Designing an antibody Fv against a helix-turn-helix transcriptional regulator from Azospirillaceae

Target: MTVTLTFREAECLRLLAEGEGVKHIAFELGIKPKSVDAYLLRARRKLGAKTSTHAVAVAMSMGLLKP

Starting Fv, numbered sequentially along each chain: VH: QVQLVQSGAEVKKPGSSVKVSCKASGYTFTDHQINWVRQAPGQGLEWMGRILPDSGSTDYNGKFKGRVTITADKSTSTAYMELSSLRSEDTAVYYCARLYDPDYYFDYWGQGTLVTVSS VL: DIVMTQTPLSLPVTPGEPASISCRSSKSLVVLPGVTALYWYLQKPGQSPQLLIYQVSNRLSGVPDRFSGSGSGTDFTLKISRVEAEDVGVYYCAQALSRPYTFGGGTKVEIK

The two are predicted to dock like this:
Amino acid sequence: MTVTLTFREAECLRLLAEGEGVKHIAFELGIKPKSVDAYLLRARRKLGAKTSTHAVAVAMSMGLLKP
Amino acid sequence: QVQLVQSGAEVKKPGSSVKVSCKASGYTFTDHQINWVRQAPGQGLEWMGRILPDSGSTDYNGKFKGRVTITADKSTSTAYMELSSLRSEDTAVYYCARLYDPDYYFDYWGQGTLVTVSS
Amino acid sequence: DIVMTQTPLSLPVTPGEPASISCRSSKSLVVLPGVTALYWYLQKPGQSPQLLIYQVSNRLSGVPDRFSGSGSGTDFTLKISRVEAEDVGVYYCAQALSRPYTFGGGTKVEIK
């Protein structure tokens, strides 16, 4: 694995993969919704994905997320 | 430069309340969580809760449910922690700490406030 | 709550000798492969805690390279290759996987 996600990037991606929306992720983590958007953007760029949905699929194929 | 400056030591009787302040400077107060951690004499560290000053959103350690209230005043860049129904086991140094959000660690801490609960 | 168990509780060390501190969590601290929510703090005498290492092995800027962290899942180690006088204090491991965030009981490192 050569992809290095920050703690928050990893948390946001995992919660998104669990089906939580941005507002719920923001509430759960105690951060601004815009921060969740920024973390997801950084995560998908590190994974080479075009969208957050694509990022989840890429992360699963790489073994970073469990079904 | 980031600083967190806490209010002074307090001596309280059992059953009363204490409110400790934490004044932040050197950064945008609303952008970072303030967390509260206490340390009883000769003991380890115990997380009490946190606030995001922007929204006022809080979360608490269930151990303190009903007794701890964390607030923030954006106009003064000050966070507060109030602990009610004090008991002798609440004697501790109370710290506020700023969260470095991307990697989730406490990067700046206040100097600590000793609260002594005695009859 | 995730329980963090540190050993030893007290660690007297001769200056220049290595020190090793163990931390075990009651639950895996892995957020995702490559991201583990385990931290090491040092509280020097009379001071507030300060971060040394985040996510198992990453030294905070300014922390000397004689400090190293390792481990995985539930078992973690902090090593000091050559203890110096400024390293005295109480070391705490901490987890940030789930609330309430919890700390180990601490390891007091002192010079004998």

Every structure and binding effect here is computed, not measured.

1. Problem: What happens with isoleucine in place of light-chain Val31, a CDR-L1 residue touching target Phe7 and Ala10? Solution: Predicted affinity is about the same, so the starting design remains the current lead. Isoleucine also reaches target Glu11, and light-chain Ala96 meets Phe7, but the extra contact brings no clear benefit.

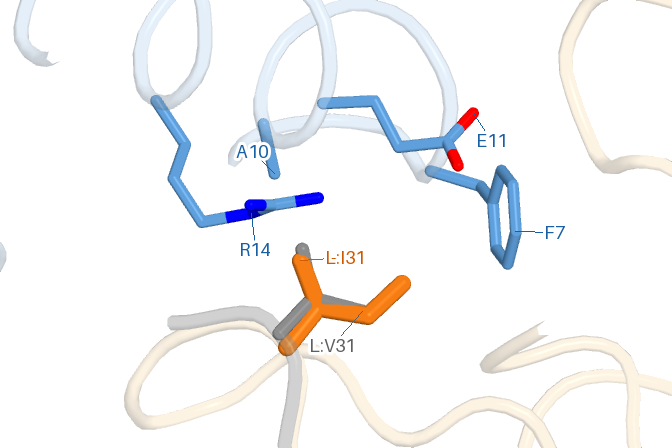
Isoleucine in place of light-chain Val31 near target Phe7, Ala10, Glu11 and Arg14, with the old side chain gray, the new orange and the target blue. Throughout, dashed lines are the polar contacts of just the one model drawn; the text counts only contacts that most of the models share.

2. Problem: Heavy-chain Asp103 in CDR-H3 hydrogen-bonds to the backbone of target Phe7. How does glutamine in its place fare? Solution: This mutant is predicted to bind better and becomes the current lead. Glutamine keeps the hydrogen bond and adds contact with target Thr6, probably thanks to its longer reach.

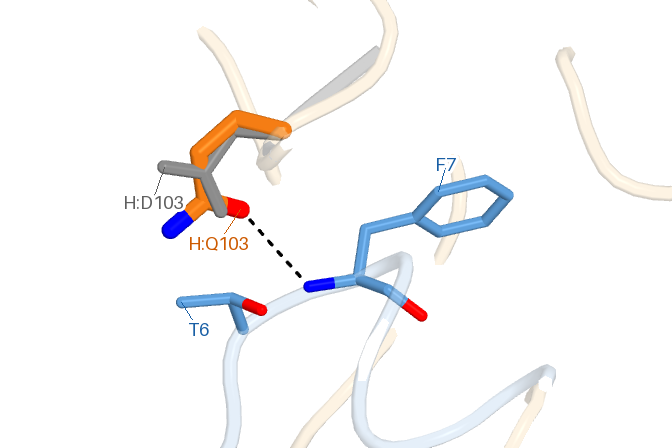
Glutamine in place of heavy-chain Asp103, with target Thr6 and Phe7.

3. Problem: In this background, light-chain Val31 touches target Phe7, Ala10 and Glu11. What does isoleucine in its place do now? Solution: The calculation again finds little difference, and valine stays. Isoleucine has the same neighbors, so either branched side chain seems to fit.

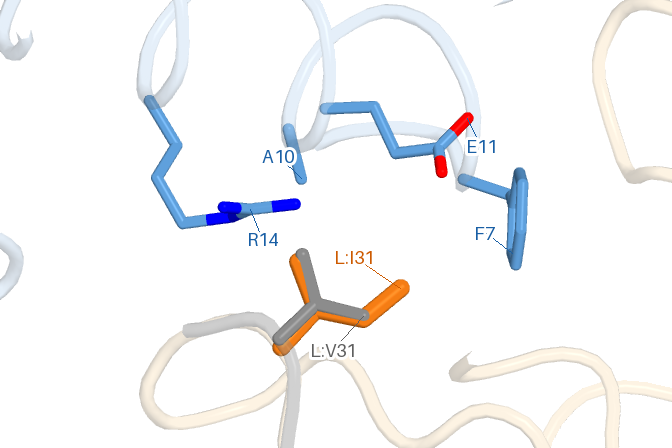
Isoleucine in place of light-chain Val31, with target Phe7, Ala10, Glu11 and Arg14.

4. Problem: Heavy-chain Asp101 in CDR-H3 lies against target Arg8 and Tyr39, forming a salt bridge and a hydrogen bond, respectively. What about leucine in its place? Solution: Predicted affinity is far lower, and the mutant is dropped. The complex cannot be modelled reliably, plausibly because leucine can make neither polar interaction.

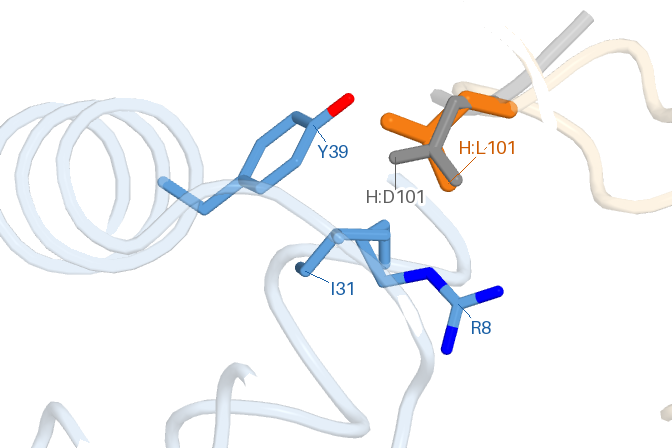
Leucine in place of heavy-chain Asp101, with target Arg8, Ile31 and Tyr39.

5. Problem: What follows from aspartate in place of both heavy-chain Ser57 and Gln103, alanine in place of light-chain Pro33, and leucine in place of light-chain Val35? On the target, Ser57 grazes Phe27, Gln103 engages Thr6 and Phe7, Pro33 touches Leu64, and Val35 meets Leu5, Phe7 and Ala10. Solution: The combination scores below the current lead. Asp57 rests against Phe27 and Ala33 gains a backbone hydrogen bond to Leu64, but Asp103 loses Thr6, Leu35 retains only Phe7, and light-chain Val31 loses Ala10. Undoing the earlier glutamine gain probably contributes, though the effects cannot be separated.

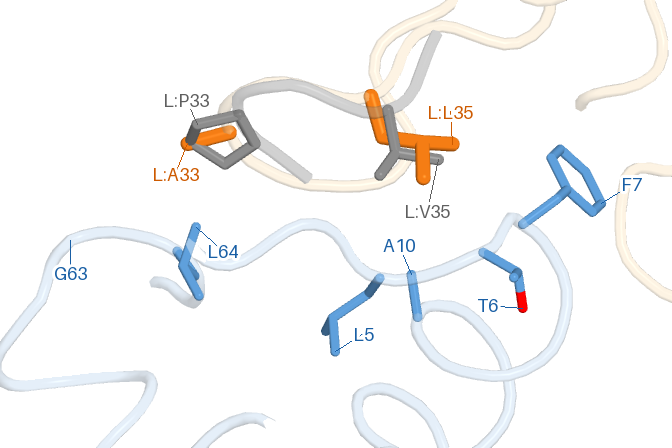
Leucine in place of light-chain Val35 and alanine in place of Pro33, with target Leu5, Phe7, Ala10 and Leu64.

6. Problem: Heavy-chain Thr30 in CDR-H1 only brushes target Lys32. Does serine in its place matter? Solution: Predicted binding is essentially unchanged, and threonine stays. Serine is just as peripheral, suggesting the missing methyl group did little.

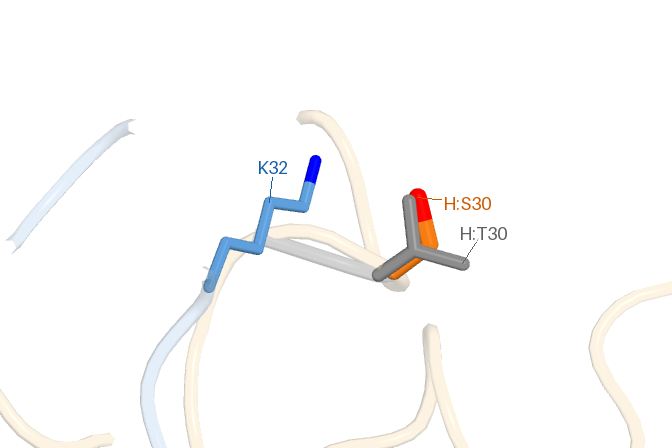
Serine in place of heavy-chain Thr30, with target Lys32.

7. Problem: Light-chain Val35 nestles among target Leu5, Phe7 and Ala10. What is the effect of glycine in its place? Solution: The mutant is strongly disfavored by the calculation. Glycine makes no lasting contact, heavy-chain Pro102 loses its backbone hydrogen bonds to target Phe7 and Arg8, and heavy-chain Gln103 leaves Thr6. Heavy-chain Ser57 newly engages target Phe27, hinting that the Fv shifts without valine's hydrophobic support.

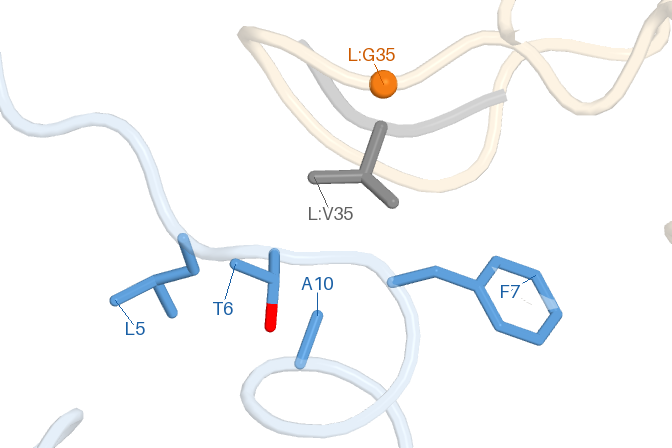
Glycine in place of light-chain Val35, with target Leu5, Thr6, Phe7 and Ala10.

8. Problem: Heavy-chain Pro102 touches target Tyr39 and makes backbone hydrogen bonds with Phe7 and Arg8. How does isoleucine in its place compare? Solution: It scores level with the current lead, which keeps proline. Isoleucine preserves those contacts and adds target Thr6, so the backbone may matter more here than the ring.

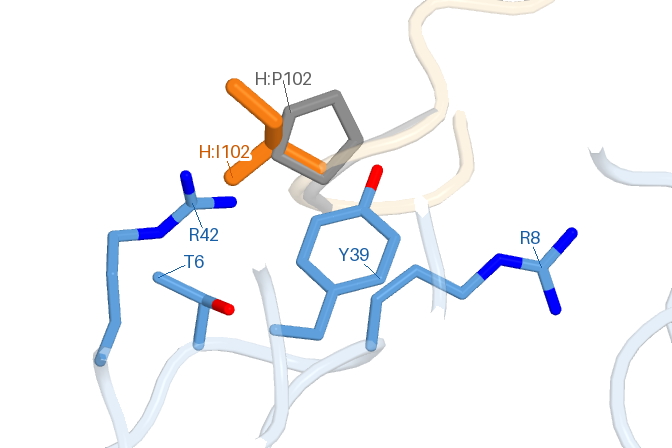
Isoleucine in place of heavy-chain Pro102, with target Thr6, Arg8, Tyr39 and Arg42.

9. Problem: What comes of leucine in place of heavy-chain Tyr104, which lies against target Phe7 and Arg8? Solution: The mutant underperforms in silico. Leucine touches both residues, but an aromatic ring may complement their flat groups better. Elsewhere, heavy-chain Gln33 loses its hydrogen bond to the target Leu29 backbone, while heavy-chain Asp54 gains a salt bridge with Lys32.

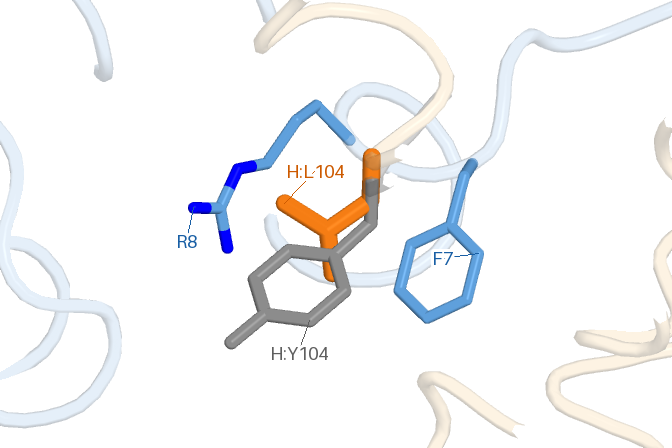
Leucine in place of heavy-chain Tyr104, with target Phe7 and Arg8.

10. Problem: The next mutant has serine in place of heavy-chain Asp31, asparagine in place of heavy-chain Leu52, aspartate in place of heavy-chain Gln103, and phenylalanine in place of light-chain Leu32. On the target, Asp31 forms a salt bridge with Lys32, Leu52 covers Gly30 and Ile31, Gln103 engages Thr6 and Phe7, and Leu32 touches Ala10 and Leu65. What is the net effect? Solution: It is predicted to bind worse and is set aside. Phe32 spreads across target Leu5, Ala10, Leu13, Ala59, Leu64 and Leu65. However, Ser31 loses the salt bridge, Asn52 trades packing for a hydrogen bond to Gly30, and Asp103 loses Thr6. These losses may outweigh the gains, which include heavy-chain Arg50 and Asp54 bonding to target Glu28 and Lys32, respectively.

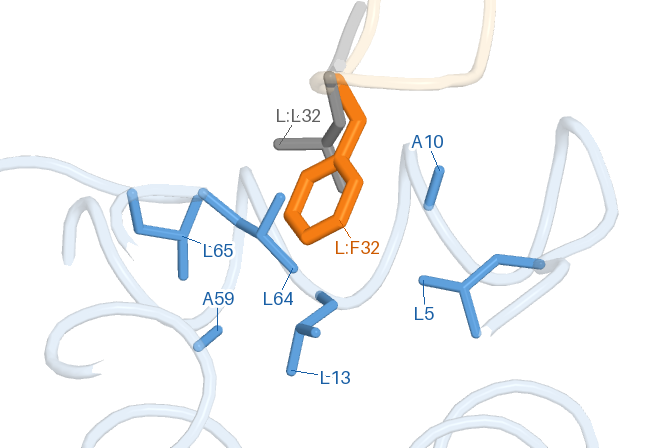
Phenylalanine in place of light-chain Leu32, with target Leu5, Ala10, Leu13, Ala59, Leu64 and Leu65.

11. Problem: Heavy-chain Asp54 in CDR-H2 sits against target Lys32. What does serine in its place change? Solution: Predicted affinity holds steady, and aspartate stays. Serine only skims the lysine, so this contact appears dispensable.

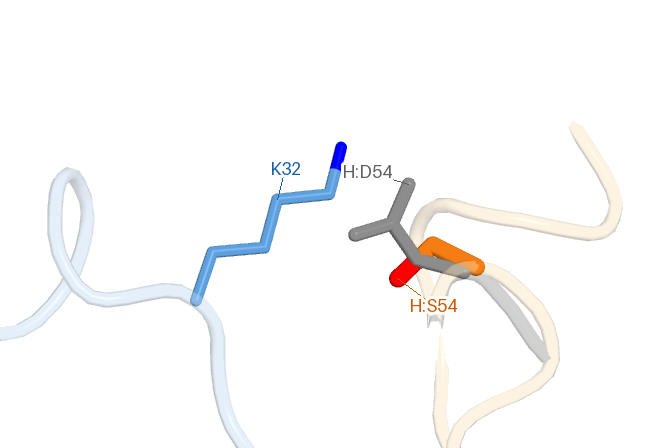
Serine in place of heavy-chain Asp54, with target Lys32.

12. Problem: And tyrosine in place of heavy-chain Asp54, beside that same lysine? Solution: The calculation disfavors it. Tyrosine still touches target Lys32, so contacts alone do not explain the drop. Since serine is tolerated, bulk is a likelier cause than lost charge.

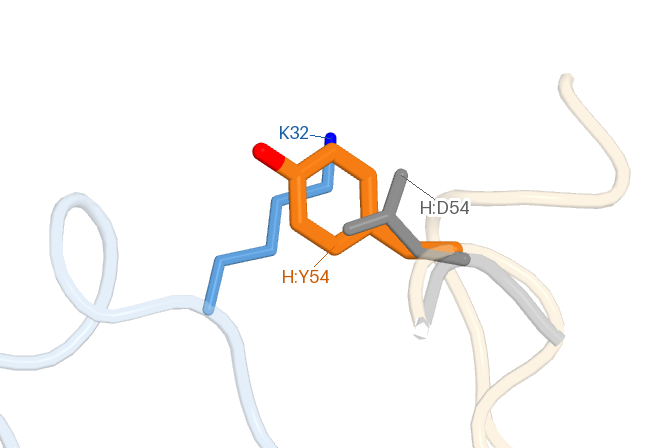
Tyrosine in place of heavy-chain Asp54, with target Lys32.

13. Problem: What about glutamate in place of heavy-chain Asp54, serine in place of heavy-chain Asp101, glutamate in place of light-chain Tyr39, and valine in place of light-chain Arg99? The original residues respectively touch target Lys32, bond to target Arg8 and Tyr39, graze Phe7, and hydrogen-bond to the Glu28 backbone. Solution: This mutant scores far below the current lead and yields no dependable binding geometry. Losing Asp101 is a plausible cause, given the leucine result, but the other mutations may contribute.

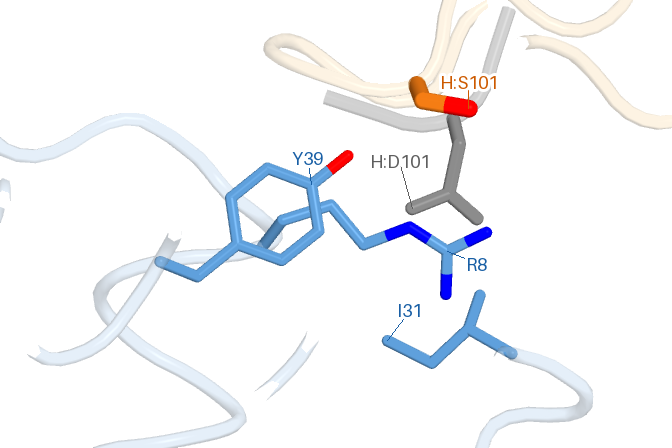
Serine in place of heavy-chain Asp101, with target Arg8, Ile31 and Tyr39.

14. Problem: Light-chain Leu32 contacts target Ala10 and Leu65. How does glutamine in its place behave? Solution: Predicted affinity is lower, so leucine stays. Glutamine exchanges Leu65 for Leu64, while light-chain Val31 loses Ala10 and Val35 loses Leu5. A polar amide probably suits this hydrophobic patch poorly.

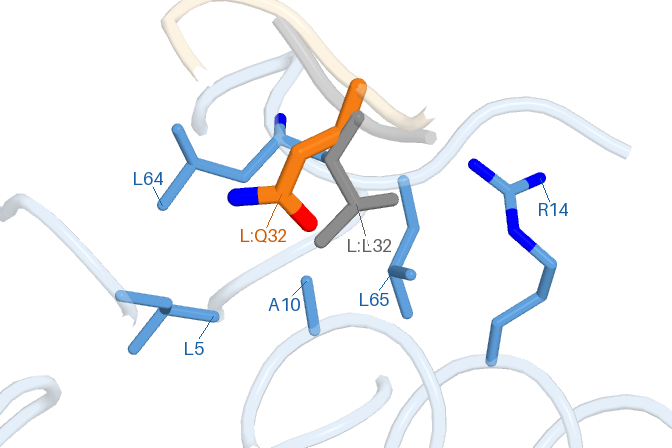
Glutamine in place of light-chain Leu32, with target Leu5, Ala10, Arg14, Leu64 and Leu65.

15. Problem: What results from tryptophan in place of heavy-chain Asp101, the partner of target Arg8 and Tyr39? Solution: The mutant underperforms badly in silico, and its placement on the target is uncertain. Like leucine, tryptophan lacks the carboxylate this site seems to need, and it may also crowd its neighbors.

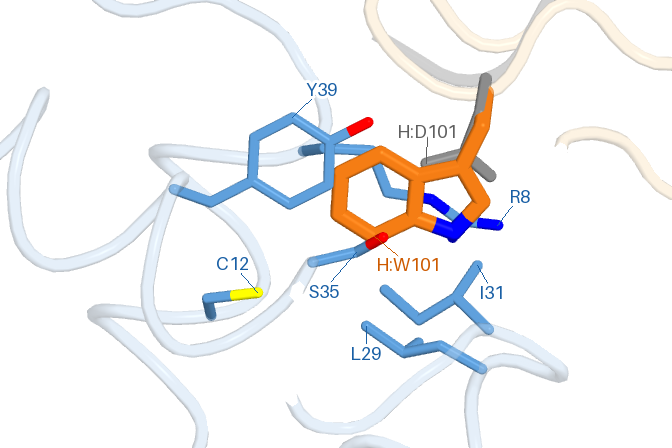
Tryptophan in place of heavy-chain Asp101, laid onto the earlier design's pose, with target Arg8, Leu29, Ile31 and Tyr39.

16. Problem: Heavy-chain Gln103 touches target Thr6 and hydrogen-bonds to the Phe7 backbone. What does leucine in its place do? Solution: It is predicted to bind much worse, and glutamine stays. Leucine finds no stable contact, heavy-chain Pro102 loses its Phe7 bond and Tyr39 contact, and light-chain Val35 loses Leu5. The hydrogen bond that both aspartate and glutamine supply probably helps seat the loop.

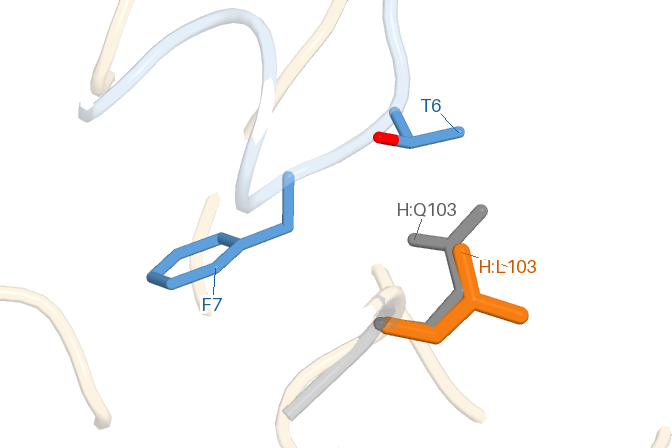
Leucine in place of heavy-chain Gln103, with target Thr6 and Phe7.

17. Problem: Light-chain Gln55 in CDR-L2 makes only glancing contact with target Leu5, Thr6 and Phe7. What about isoleucine in its place? Solution: The calculation favors this mutant, making it the current lead. Isoleucine settles against Phe7, whose ring likely prefers a hydrocarbon neighbor to an amide.

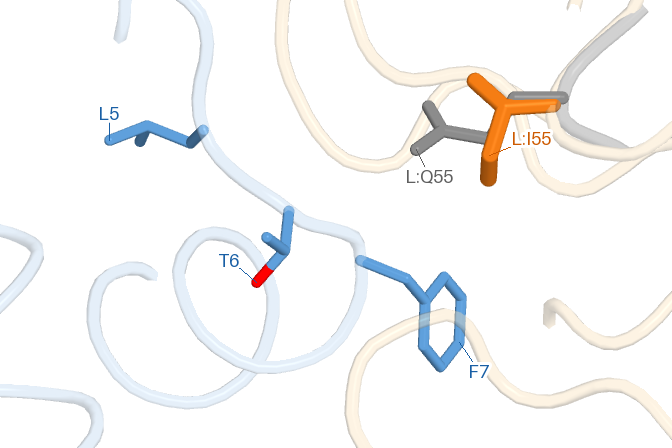
Isoleucine in place of light-chain Gln55, with target Leu5, Thr6 and Phe7.

18. Problem: How does the light chain fare with isoleucine in place of Val31, phenylalanine in place of Leu32, alanine in place of Pro33, and arginine in place of Tyr101? On the target, Val31 touches Phe7 and Ala10, Leu32 meets Ala10 and Leu65, and Pro33 meets Leu64, while Tyr101 has no consistent partner. Solution: The mutant outperforms the current lead in silico and replaces it. Ile31 adds target Arg14, Phe32 again spans the patch from Leu5 to Leu65, and Ala33, which unlike proline has a backbone NH, hydrogen-bonds to Leu64. Arg101 stays unengaged. Light-chain Ala96 gains Phe7 as Ala37 loses it, light-chain Arg99 loses a salt bridge to Glu28, and heavy-chain Pro102 leaves target Tyr39. Fuller hydrophobic coverage may explain the gain, but no single mutation can be credited.

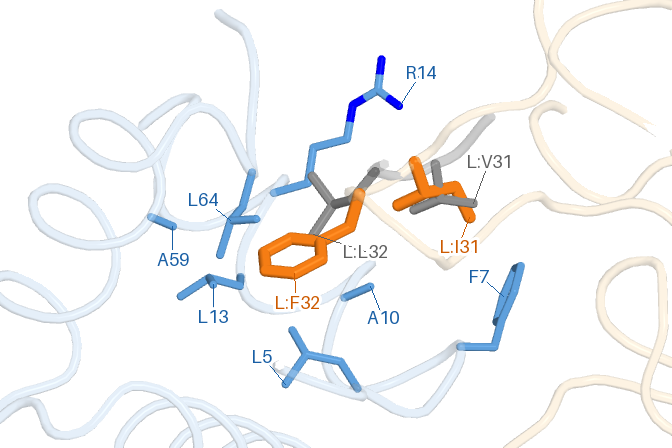
Phenylalanine in place of light-chain Leu32 and isoleucine in place of Val31, with target Leu5, Phe7, Ala10, Leu13, Arg14, Ala59 and Leu64.

The best design carries heavy-chain Gln103 and light-chain Ile31, Phe32, Ala33, Ile55 and Arg101. It has a confidently modelled interface and is predicted to bind far better than the start.

Final Fv: VH: QVQLVQSGAEVKKPGSSVKVSCKASGYTFTDHQINWVRQAPGQGLEWMGRILPDSGSTDYNGKFKGRVTITADKSTSTAYMELSSLRSEDTAVYYCARLYDPQYYFDYWGQGTLVTVSS VL: DIVMTQTPLSLPVTPGEPASISCRSSKSLVIFAGVTALYWYLQKPGQSPQLLIYIVSNRLSGVPDRFSGSGSGTDFTLKISRVEAEDVGVYYCAQALSRPRTFGGGTKVEIK

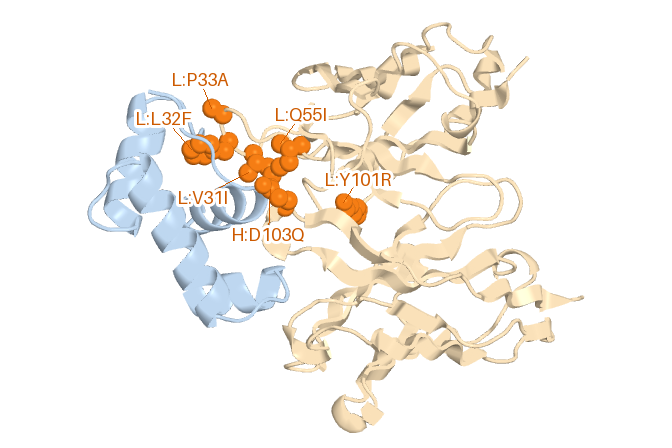
The final complex, with the target pale blue, the binder pale orange and side chains that differ from the start as orange spheres.

For this target, the predictions favor precise polar contacts from the heavy chain: Asp101 against target Arg8 and Tyr39, backbone pairing at position 102, and glutamine at 103 to reach Thr6 and bond to Phe7. Tyrosine is preferred to leucine at 104. Heavy-chain Asp31, Gln33 and Leu52 hold the target loop from Leu29 to Lys32, though none is tested alone.

From the light chain, they favor hydrophobic side chains: Val35 and Ile55 around target Phe7, valine or isoleucine at 31, and a nonpolar residue at 32. Phe32 and Ala33 are supported only as part of a combination.

The calculations argue against removing the carboxylate at heavy-chain 101, against leucine at heavy-chain 103 or tyrosine at 54, and against glycine at light-chain 35 or glutamine at 32.